Putting a two-helix minibinder onto a greasy, acid-rimmed helical face

The target is an ECF-subfamily RNA polymerase sigma-70 factor from Cyclonatronum, possibly one domain of it, and proteins of this family direct RNA polymerase to particular promoters. The site is built from helices. Its middle is greasy and rich in aromatic rings, while its edges carry many acidic side chains and a few basic ones. A binder therefore has to bury oily side chains in the middle without stranding charge there, and to place any charge where it meets its opposite. The binder here is a 66-residue minibinder with two helices.

Target: MIKGLRRGNKQAFEELFLAFFEPLCGYALGITSDRQASECAVQETFLRLWERCETITDDMNIKAWLFKSVRNRCLDLLRHSAMRDKYQQDIITDMKLEESLNTYEERYADDEALIAKVNREVQRLPDPIRETYLLHRQDGLTYSEISEVLGLPQKTIESRISKALKLLRERLDRGNLYSVKTKKISG

Starting binder: SRRERRIIRFLIRIRERAIEAFEELEEHIDEGDPEEAKEAMRKIENYIDLYDFALRVLERLIKEEE

The two are predicted to dock like this:
């Protein structure tokens, strides 16, 4: 695939576009919180790929390159916006979301409610942790690829994933325990 | 289809970038910046090629759904 791009292989470009456009939009949306800006960032990334296909090296991981390029574009867009400060602010949001989650769990029911709760807890992870977790679990990147995307050592990636799993386990277990205990005491 | 709508929006974006590159070319010509004008022309040609390519992909997807 990379060799095809270096020689202008249009079929390789098509395969990348069709396979990664939507995953990249989802990833970008997690950064920008703006659907139009996210799609624009992804479109720009593919324009850059087309322009630079002659400079791509054989050892380049194109999946990591796509995600890194989208991330850089999204951060540039936030640079001229208050959204960058909001994206990096995680402590106050976590405290508010935990309070809301405990109340919401009393309305919790079947398997669909559990899936929805898990998704909410993932969205409430601190931003650096959430991004790393989603790149791995949702977008299927290896730790080495995530290390390349984020510009961080692989040990840091491993630590963030471990922390994400610990937080998710604690929040899902604690919420269920408190909800059951509260109903028995009051009832 | 969802893929077709994605490509259509990509075509619109390519067209917008090509128009911006034409505006850059016009500006560089007026300012007498031949190296920047050459780069703007290269961008324009590249966007036209990508537009034609993306259009052929769209046409193929439409035929496959018939």
């Amino acid at each position: 695939m990379i060799k095809g791009l270096r020689r202008g292989n249009k079929q390789a470009f098509e395969e990348l576009f069709l396979a990664f456009f939507e995953p990249l939009c989802g990833y970008a949306l997690g950064i920008t919180s703006d659907r139009q800006a996210s799609e624009c960032a992804v479109q720009e990334t593919f324009l850059r790929l087309w322009e630079r296909c002659e400079t791509i090296t054989d050892d380049m991981n194109i999946k990591a390159w796509l995600f890194k390029s989208v991330r850089n574009r999204c951060l540039d867009l936030l640079r001229h916006s208050a959204m960058r400060d909001k994206y990096q602010q995680d402590i106050i949001t976590d405290m508010k979301l935990e309070e809301s989650l405990n109340t919401y769990e009393e309305r919790y029911a079947d398997d669909e409610a559990l899936i929805a709760k898990v998704n909410r807890e993932v969205q409430r992870l601190p931003d650096p942790i959430r991004e790393t977790y989603l790149l791995h679990r949702q977008d299927g990147l290896t730790y080495s690829e995530i290390s390349e995307v984020l510009g961080l050592p692989q040990k840091t990636i491993e630590s963030r994933i471990s922390k994400a799993l610990k937080l998710l386990r604690e929040r899902l277990d604690r919420g269920n325990l408190y909800s059951v205990k509260t109903k028995k005491i009051s009832g | 289809s969802r893929r077709e709508r994605r490509i259509i929006r990509f075509l619109i974006r390519i067209r917008e970038r090509a128009i911006e590159a034409f505006e850059e070319l016009e500006e560089h010509i007026d300012e007498g910046d031949p190296e920047e004008a050459k780069e703007a022309m290269r961008k324009i040609e590249n966007y036209i090629d990508l537009y034609d390519f993306a259009l052929r992909v769209l046409e193929r997807l439409i035929k496959e759904e018939e």

The greasy part of the target includes Phe13, Phe17, Phe21, Phe46, Leu47 and Trp50. The acids around it include Glu14, Glu22, Glu39, Glu44 and Glu51. All mutations below are in the binder. Structures and changes in binding alike were computed, never measured. The starting design had no confidently predicted pose, so its contacts could not be described.

1. If F10V, R13L and R56Q are tested together, the mutant should come out behind the best design so far, which at this point was the starting one. It was set aside. Positions 10 and 13 sit on helix 1 and position 56 on helix 2. Neither the old nor the new binder had a trustworthy pose, so no contact explains the drop. All that can be said is that a smaller side chain replaced an aromatic ring at 10, and that two positive charges were removed.

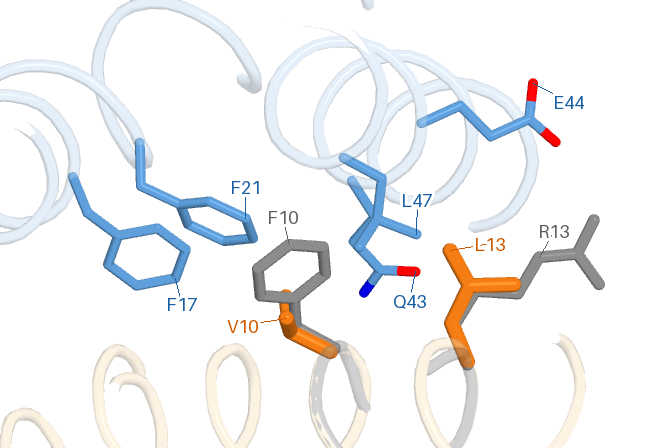
F10V and R13L, with the old binder laid onto the new pose, near the target's Phe17, Phe21, Gln43, Glu44 and Leu47. In every panel, a dashed line is a polar contact in that particular model; a bond that most other predictions lack is treated as absent in the text.

2. Tried I7Y with R9Y, both on helix 1; binding to the target holds about steady, per model. The starting design stayed the best so far. The pair put two aromatic rings where there had been an aliphatic side chain and a positive charge. The pose was again too uncertain to read, so the contacts cannot say whether the two mutations did nothing or offset each other.

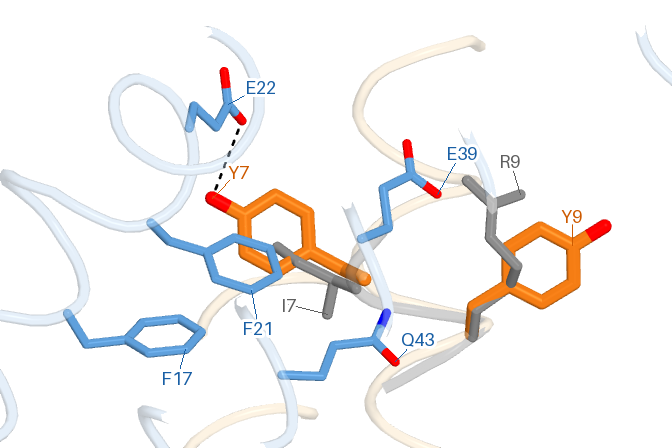
I7Y and R9Y, with the old binder laid onto the new pose, near the target's Phe17, Phe21, Glu22, Glu39 and Gln43.

3. Should R6L and R13Y be adopted, the target will be held far more tightly, according to the prediction. This mutant became the best design so far. Both positions are on helix 1, and a confident pose now appeared. Leu6 packed against the target's Phe21 and Glu22, and Tyr13 lay against its Gln43, Glu44 and Leu47. A likely reason is that uncharged, oily surface suits this greasy site better than two arginines did. The two mutations arrived together, so their shares are unknown.

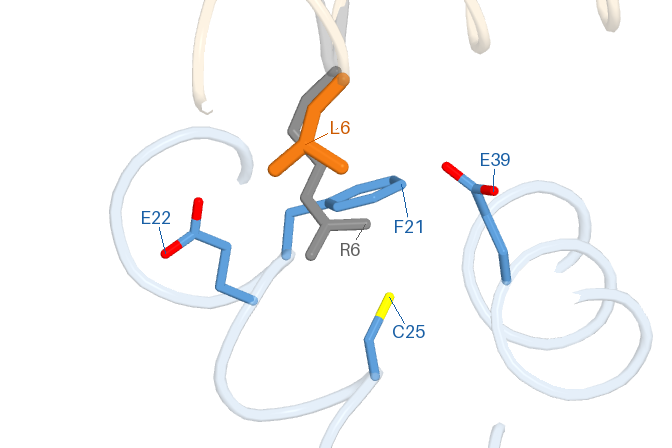
R6L, with the old side chain in gray, the new one in orange and the target's Phe21, Glu22, Cys25 and Glu39 in blue.

4. Where A21K and Y47I are made, this binder's predicted affinity climbs, and the mutant was carried forward. Position 21, on helix 1, had no steady contact with the target before or after. On helix 2, Tyr47 had packed against the target's Leu47 and hydrogen-bonded to its Glu51. Ile47 kept the packing and lost the hydrogen bond. The contacts do not explain the gain, though they suggest that the bond to Glu51 was not essential.

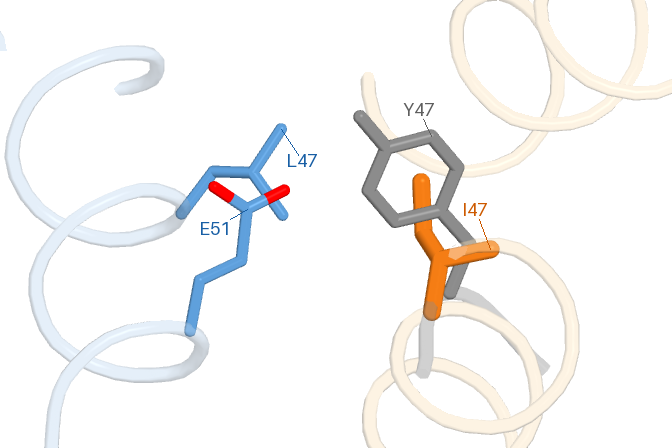
Y47I beside the target's Leu47 and Glu51.

5. If Y13H, D49E and L50Q are tested together, the mutant should come out far behind the best design so far. It was dropped. Tyr13 had covered the target's Gln43, Glu44 and Leu47, while Leu50 on helix 2 had sat against its Phe13, Leu47 and Trp50. Asp49 had only grazed Trp50. With all three changed, the confident pose was gone. Polar glutamine is probably a poor match for the greasy surroundings of position 50, but the histidine may have hurt as well.

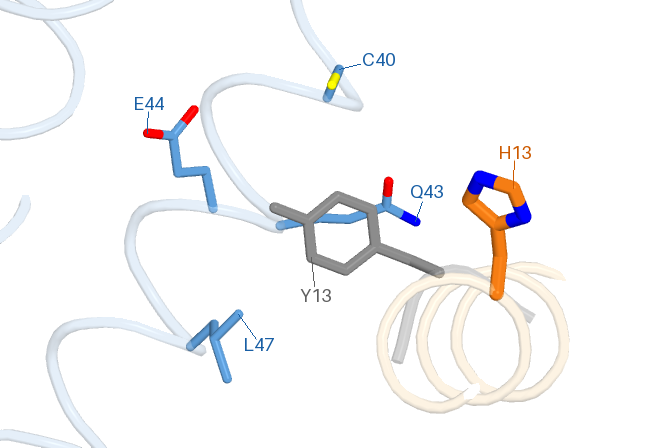
Y13H, with the mutant laid onto the earlier design's pose, near the target's Cys40, Gln43, Glu44 and Leu47.

6. Tried N46S with L50F, both on helix 2; binding to the target drops sharply, per model. The previous best stayed in place. Ser46 kept both hydrogen bonds to the target's Trp50, one of them from the binder's backbone. Phe50 held on to Phe13, Leu47 and Trp50 and added Phe46. Elsewhere, Arg3 gained a salt bridge with Glu22, but Arg2 lost its packing there, Arg9 lost a backbone hydrogen bond to Gln43, and Tyr13 came away from Leu47. Perhaps the bulkier ring at 50 disturbed helix 1. More contact at one position did not mean better predicted binding.

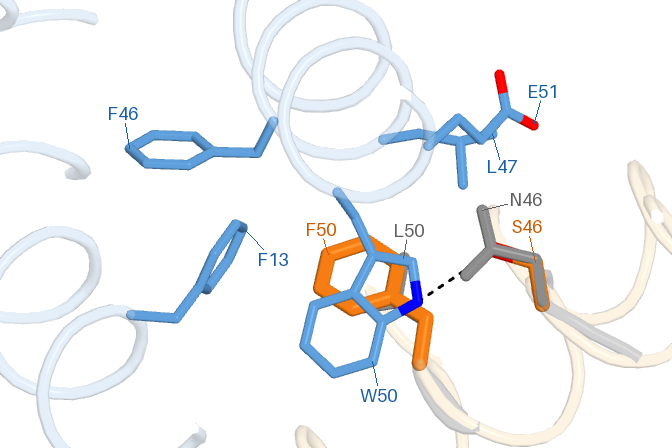
L50F and N46S, with the old binder laid onto the new pose, near the target's Phe13, Phe46, Leu47, Trp50 and Glu51.

7. Should I47F, V57P and R60H be adopted, the target will be held much more weakly, by prediction. None was kept. All three are on helix 2. Phe47 still packed against the target's Leu47. Val57 had rested on Glu14, which Pro57 hardly reached, and the salt bridge from Arg60 to Glu14 disappeared with histidine. Ile7, Tyr13 and Asn46 also lost contacts with Phe17, Leu47 and Trp50 respectively. Proline tends to break helices, which may be the main trouble, but the trio was not separated.

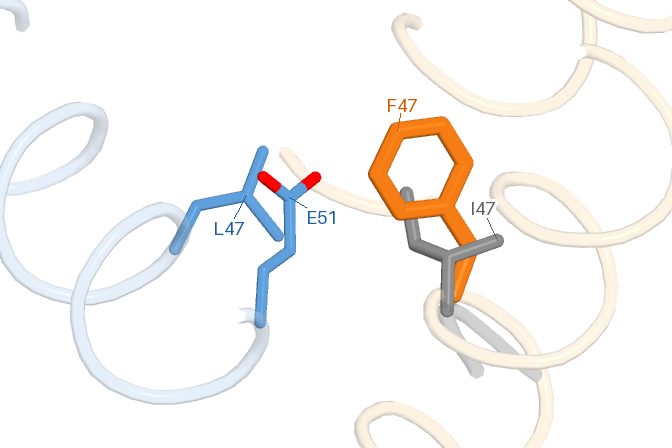
I47F beside the target's Leu47 and Glu51.

8. Where F10Q and L50M are made, this binder's predicted affinity slips a long way, and the mutant was rejected. Phe10 on helix 1 had packed against the target's Phe17, Gln43 and Phe46, and Leu50 against its Phe13, Leu47 and Trp50. No reliable pose survived. Trading an aromatic ring for a polar amide in greasy surroundings is a plausible cause. Methionine at 50 is oily too, so its part is harder to judge.

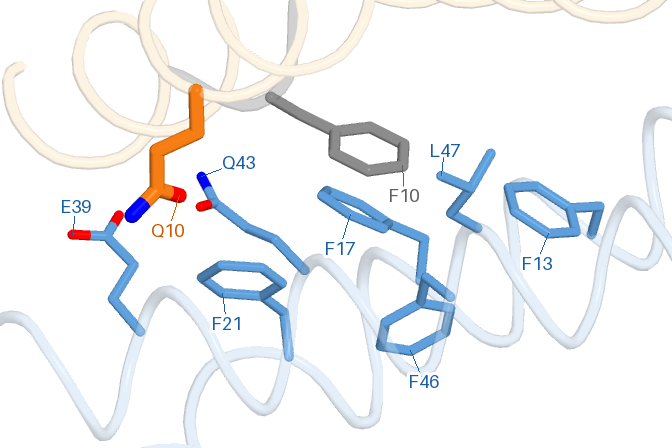
F10Q, with the mutant laid onto the earlier design's pose, near the target's Phe13, Phe17, Phe21, Glu39, Gln43, Phe46 and Leu47.

9. If N46H, A54I and V57I are tested together, the mutant should come out ahead of the best design so far, and it took over that place. All three are on helix 2. His46 kept the backbone hydrogen bond to the target's Trp50, made another from its side chain to Trp50's backbone, and packed on Trp50 and Glu51. Ile54 reached Phe17, where Ala54 had touched nothing steadily, and Ile57 added Phe17 to Glu14. Leu6 and Phe10 picked up Glu39 and Phe21, while Arg2 lost its packing on Glu22. The added oily surface probably helped, though no single mutation can claim the gain.

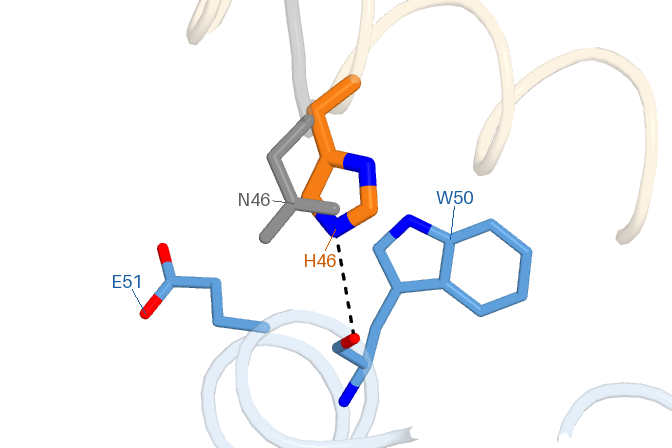
N46H beside the target's Trp50 and Glu51.

10. Tried F10L with H46I; binding to the target drops, per model. The mutant was not kept. Leu10 still touched the target's Phe17, Phe21 and Gln43 but no longer Phe46. Ile46 kept its backbone hydrogen bond to Trp50 and its packing on Glu51, but lost the side-chain hydrogen bond and the packing on Trp50. Both replacements gave up an aromatic ring beside aromatic neighbors, which may be why the prediction fell.

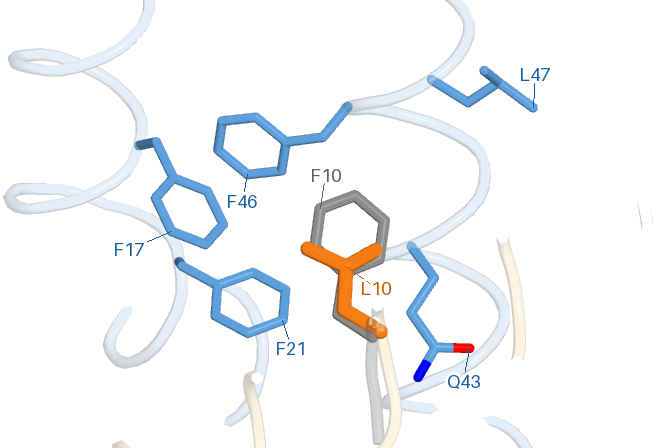
F10L near the target's Phe17, Phe21, Gln43, Phe46 and Leu47.

11. Should R42E and F53L be adopted, the target will be held about equally tightly, by prediction. The best design so far did not change. Both positions are on helix 2. Residue 42 had no steady contact with the target in either form. Phe53 had packed on Lys10, Phe13, Glu14 and Trp50, and Leu53 kept all but Glu14. Arg2 swapped a salt bridge with Glu22 for a spot near the like-charged Arg35, while small changes at His46 and Ile47 went both ways. Leucine is also oily, which may be why it could stand in for phenylalanine.

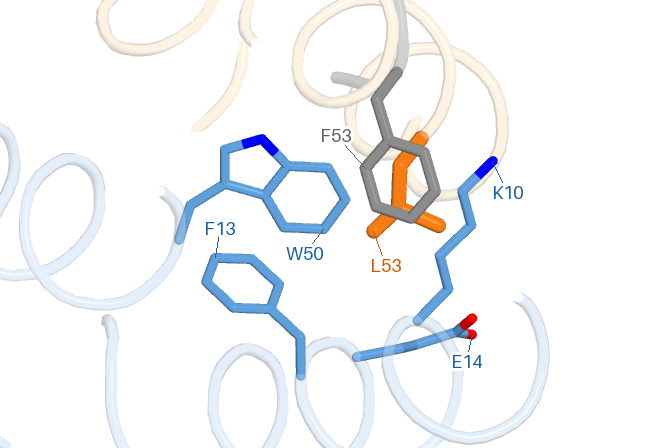
F53L near the target's Lys10, Phe13, Glu14 and Trp50.

12. Where I54M and R60M are made, this binder's predicted affinity slips, and the mutant was discarded. Met54 still packed on the target's Phe17. Arg60 had formed a salt bridge with Glu14, and Met60 made only marginal contact with it. Leu6, Phe10 and His46 also lost some contacts. Losing a positive charge opposite an acid is a reasonable suspect, but the change at 54 cannot be cleared.

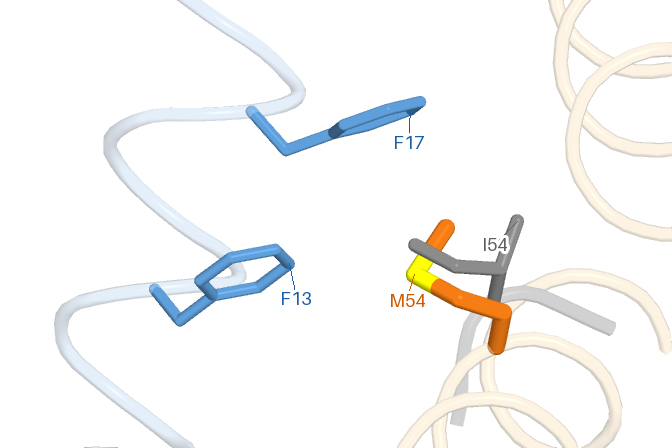
I54M near the target's Phe13 and Phe17.

13. If H46W and L50R are tested together, the mutant should come out far behind the best design so far. It went no further. His46 had hydrogen-bonded to the target's Trp50 and packed on Trp50 and Glu51, and Leu50 had filled the space by Phe13, Leu47 and Trp50. The new pose could not be trusted. A positive charge among those greasy residues is the likelier problem, though the larger ring at 46 may have contributed.

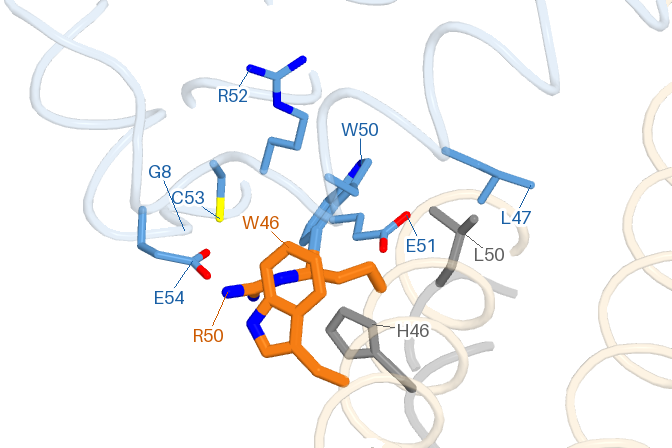
H46W and L50R near the target's Gly8, Leu47, Trp50, Glu51, Arg52, Cys53 and Glu54.

14. Tried L6F with Y13E, both on helix 1; binding to the target drops sharply, per model. The mutant was not carried forward. Phe6 touched more of the target than Leu6 had, adding Phe17, Val42 and Gln43 while losing Glu22. Glu13 gave up the packing of Tyr13 on Gln43, Glu44 and Leu47, and left a negative charge near Glu44. Arg17 gained a salt bridge with Glu51, but Phe10 lost Phe21 and His46 lost Glu51. Repulsion between the two glutamates probably hurt, and the wider contact at 6 did not make up for it.

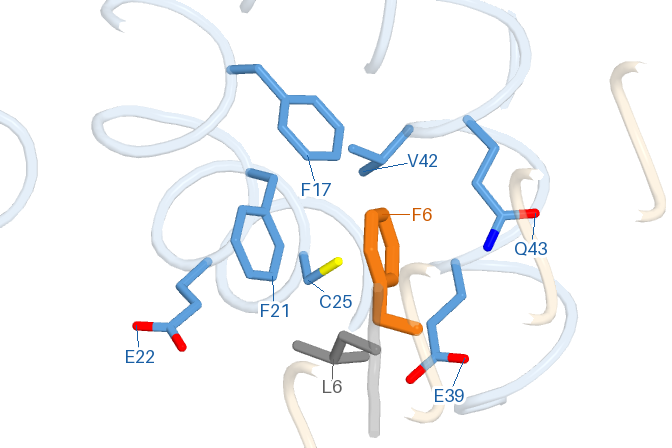
L6F near the target's Phe17, Phe21, Glu22, Cys25, Glu39, Val42 and Gln43.

15. Should L50R and R60M be adopted, the target will be held far more weakly, by prediction. The earlier design stood. Leu50 had packed on the target's Phe13, Leu47 and Trp50, and Arg60 had paired with Glu14. The confident pose was lost. The pair probably put charge where oil was wanted and removed it where an acid was waiting.

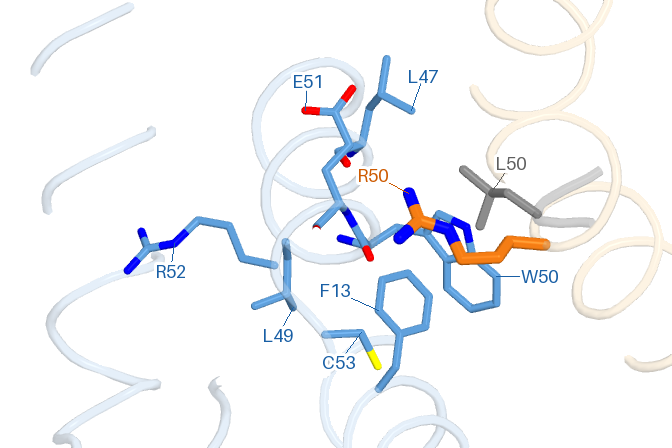
L50R, with the mutant laid onto the earlier design's pose, near the target's Phe13, Leu47, Leu49, Trp50, Glu51, Arg52 and Cys53.

16. Where I7T, R42E and K43M are made, this binder's predicted affinity slips badly, and the mutant was turned down. Ile7 on helix 1 had packed on the target's Phe17, while Arg42 and Lys43 on helix 2 had no steady contact. No dependable pose remained. Threonine is smaller and more polar than isoleucine, so weaker packing on Phe17 is a fair guess. R42E had already been tolerated alongside F53L, but K43M was never tried apart from the others.

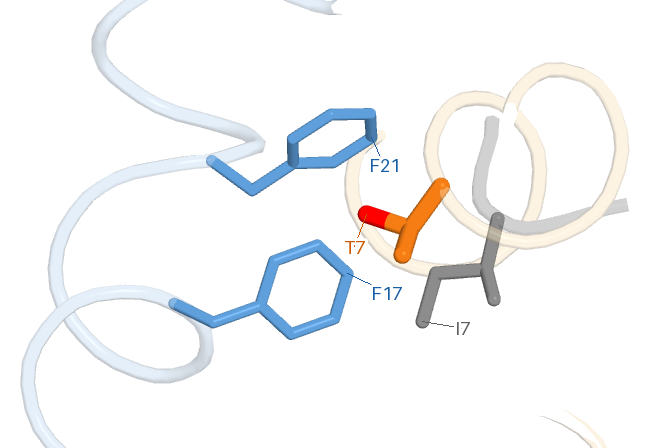
I7T, with the mutant laid onto the earlier design's pose, near the target's Phe17 and Phe21.

17. If L6M, F10I and I54T are tested together, the mutant should come out far behind the best design so far. It was not adopted. Leu6 had packed on the target's Phe21, Glu22, Cys25 and Glu39, Phe10 on its Phe17, Phe21, Gln43 and Phe46, and Ile54 on its Phe17. The pose became unreliable. Three greasy contacts were altered at once, and the lost ring at 10 and the polar threonine at 54 are both plausible culprits.

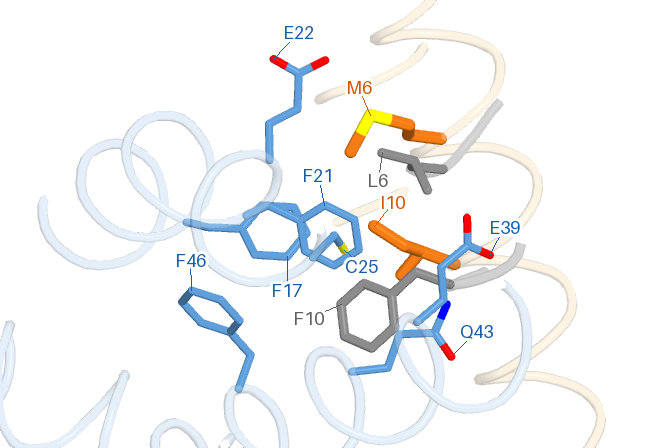
F10I and L6M near the target's Phe17, Phe21, Glu22, Cys25, Glu39, Gln43 and Phe46.

The overall best was the mutant from paragraph 9, which carries R6L, R13Y, A21K, N46H, Y47I, A54I and V57I. It was predicted to bind far better than the starting design, with a confident pose.

Final binder: SRRERLIIRFLIYIRERAIEKFEELEEHIDEGDPEEAKEAMRKIEHIIDLYDFILRILERLIKEEE

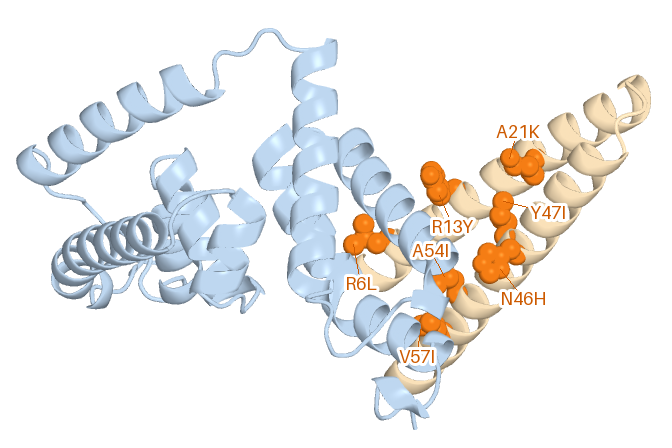
The whole final complex, with the target in pale blue, the binder in pale orange and the side chains that differ from the start as orange spheres.

What this target wants, as far as the predictions go, is an oily core with well-placed charge around it. On helix 1, they favor leucine at 6, isoleucine at 7, phenylalanine at 10 and tyrosine at 13, facing the target's Phe17, Phe21, Phe46 and Leu47. Every replacement tried for Phe10 ranked lower, whether polar or aliphatic, though always in company. Once Tyr13 was in place, histidine and glutamate there both came with large drops.

On helix 2, leucine at 50 looks the most demanding. Glutamine, phenylalanine, methionine and arginine all coincided with large losses, again never alone. Histidine is favored at 46, beside Trp50, and isoleucine at 54 and 57, near Phe17. Position 53 seems to need only something oily, since leucine did about as well as phenylalanine. Arginine at 60 is favored opposite Glu14, as every mutant without it ranked lower.

The predictions advise against charged or polar side chains at the greasy positions, a negative charge near Glu44, and proline in helix 2, though the proline was tried only once and in company. They also warn against judging a mutation by contact alone, because phenylalanine at 6 and at 50 each touched more of the target in mutants that ranked far lower.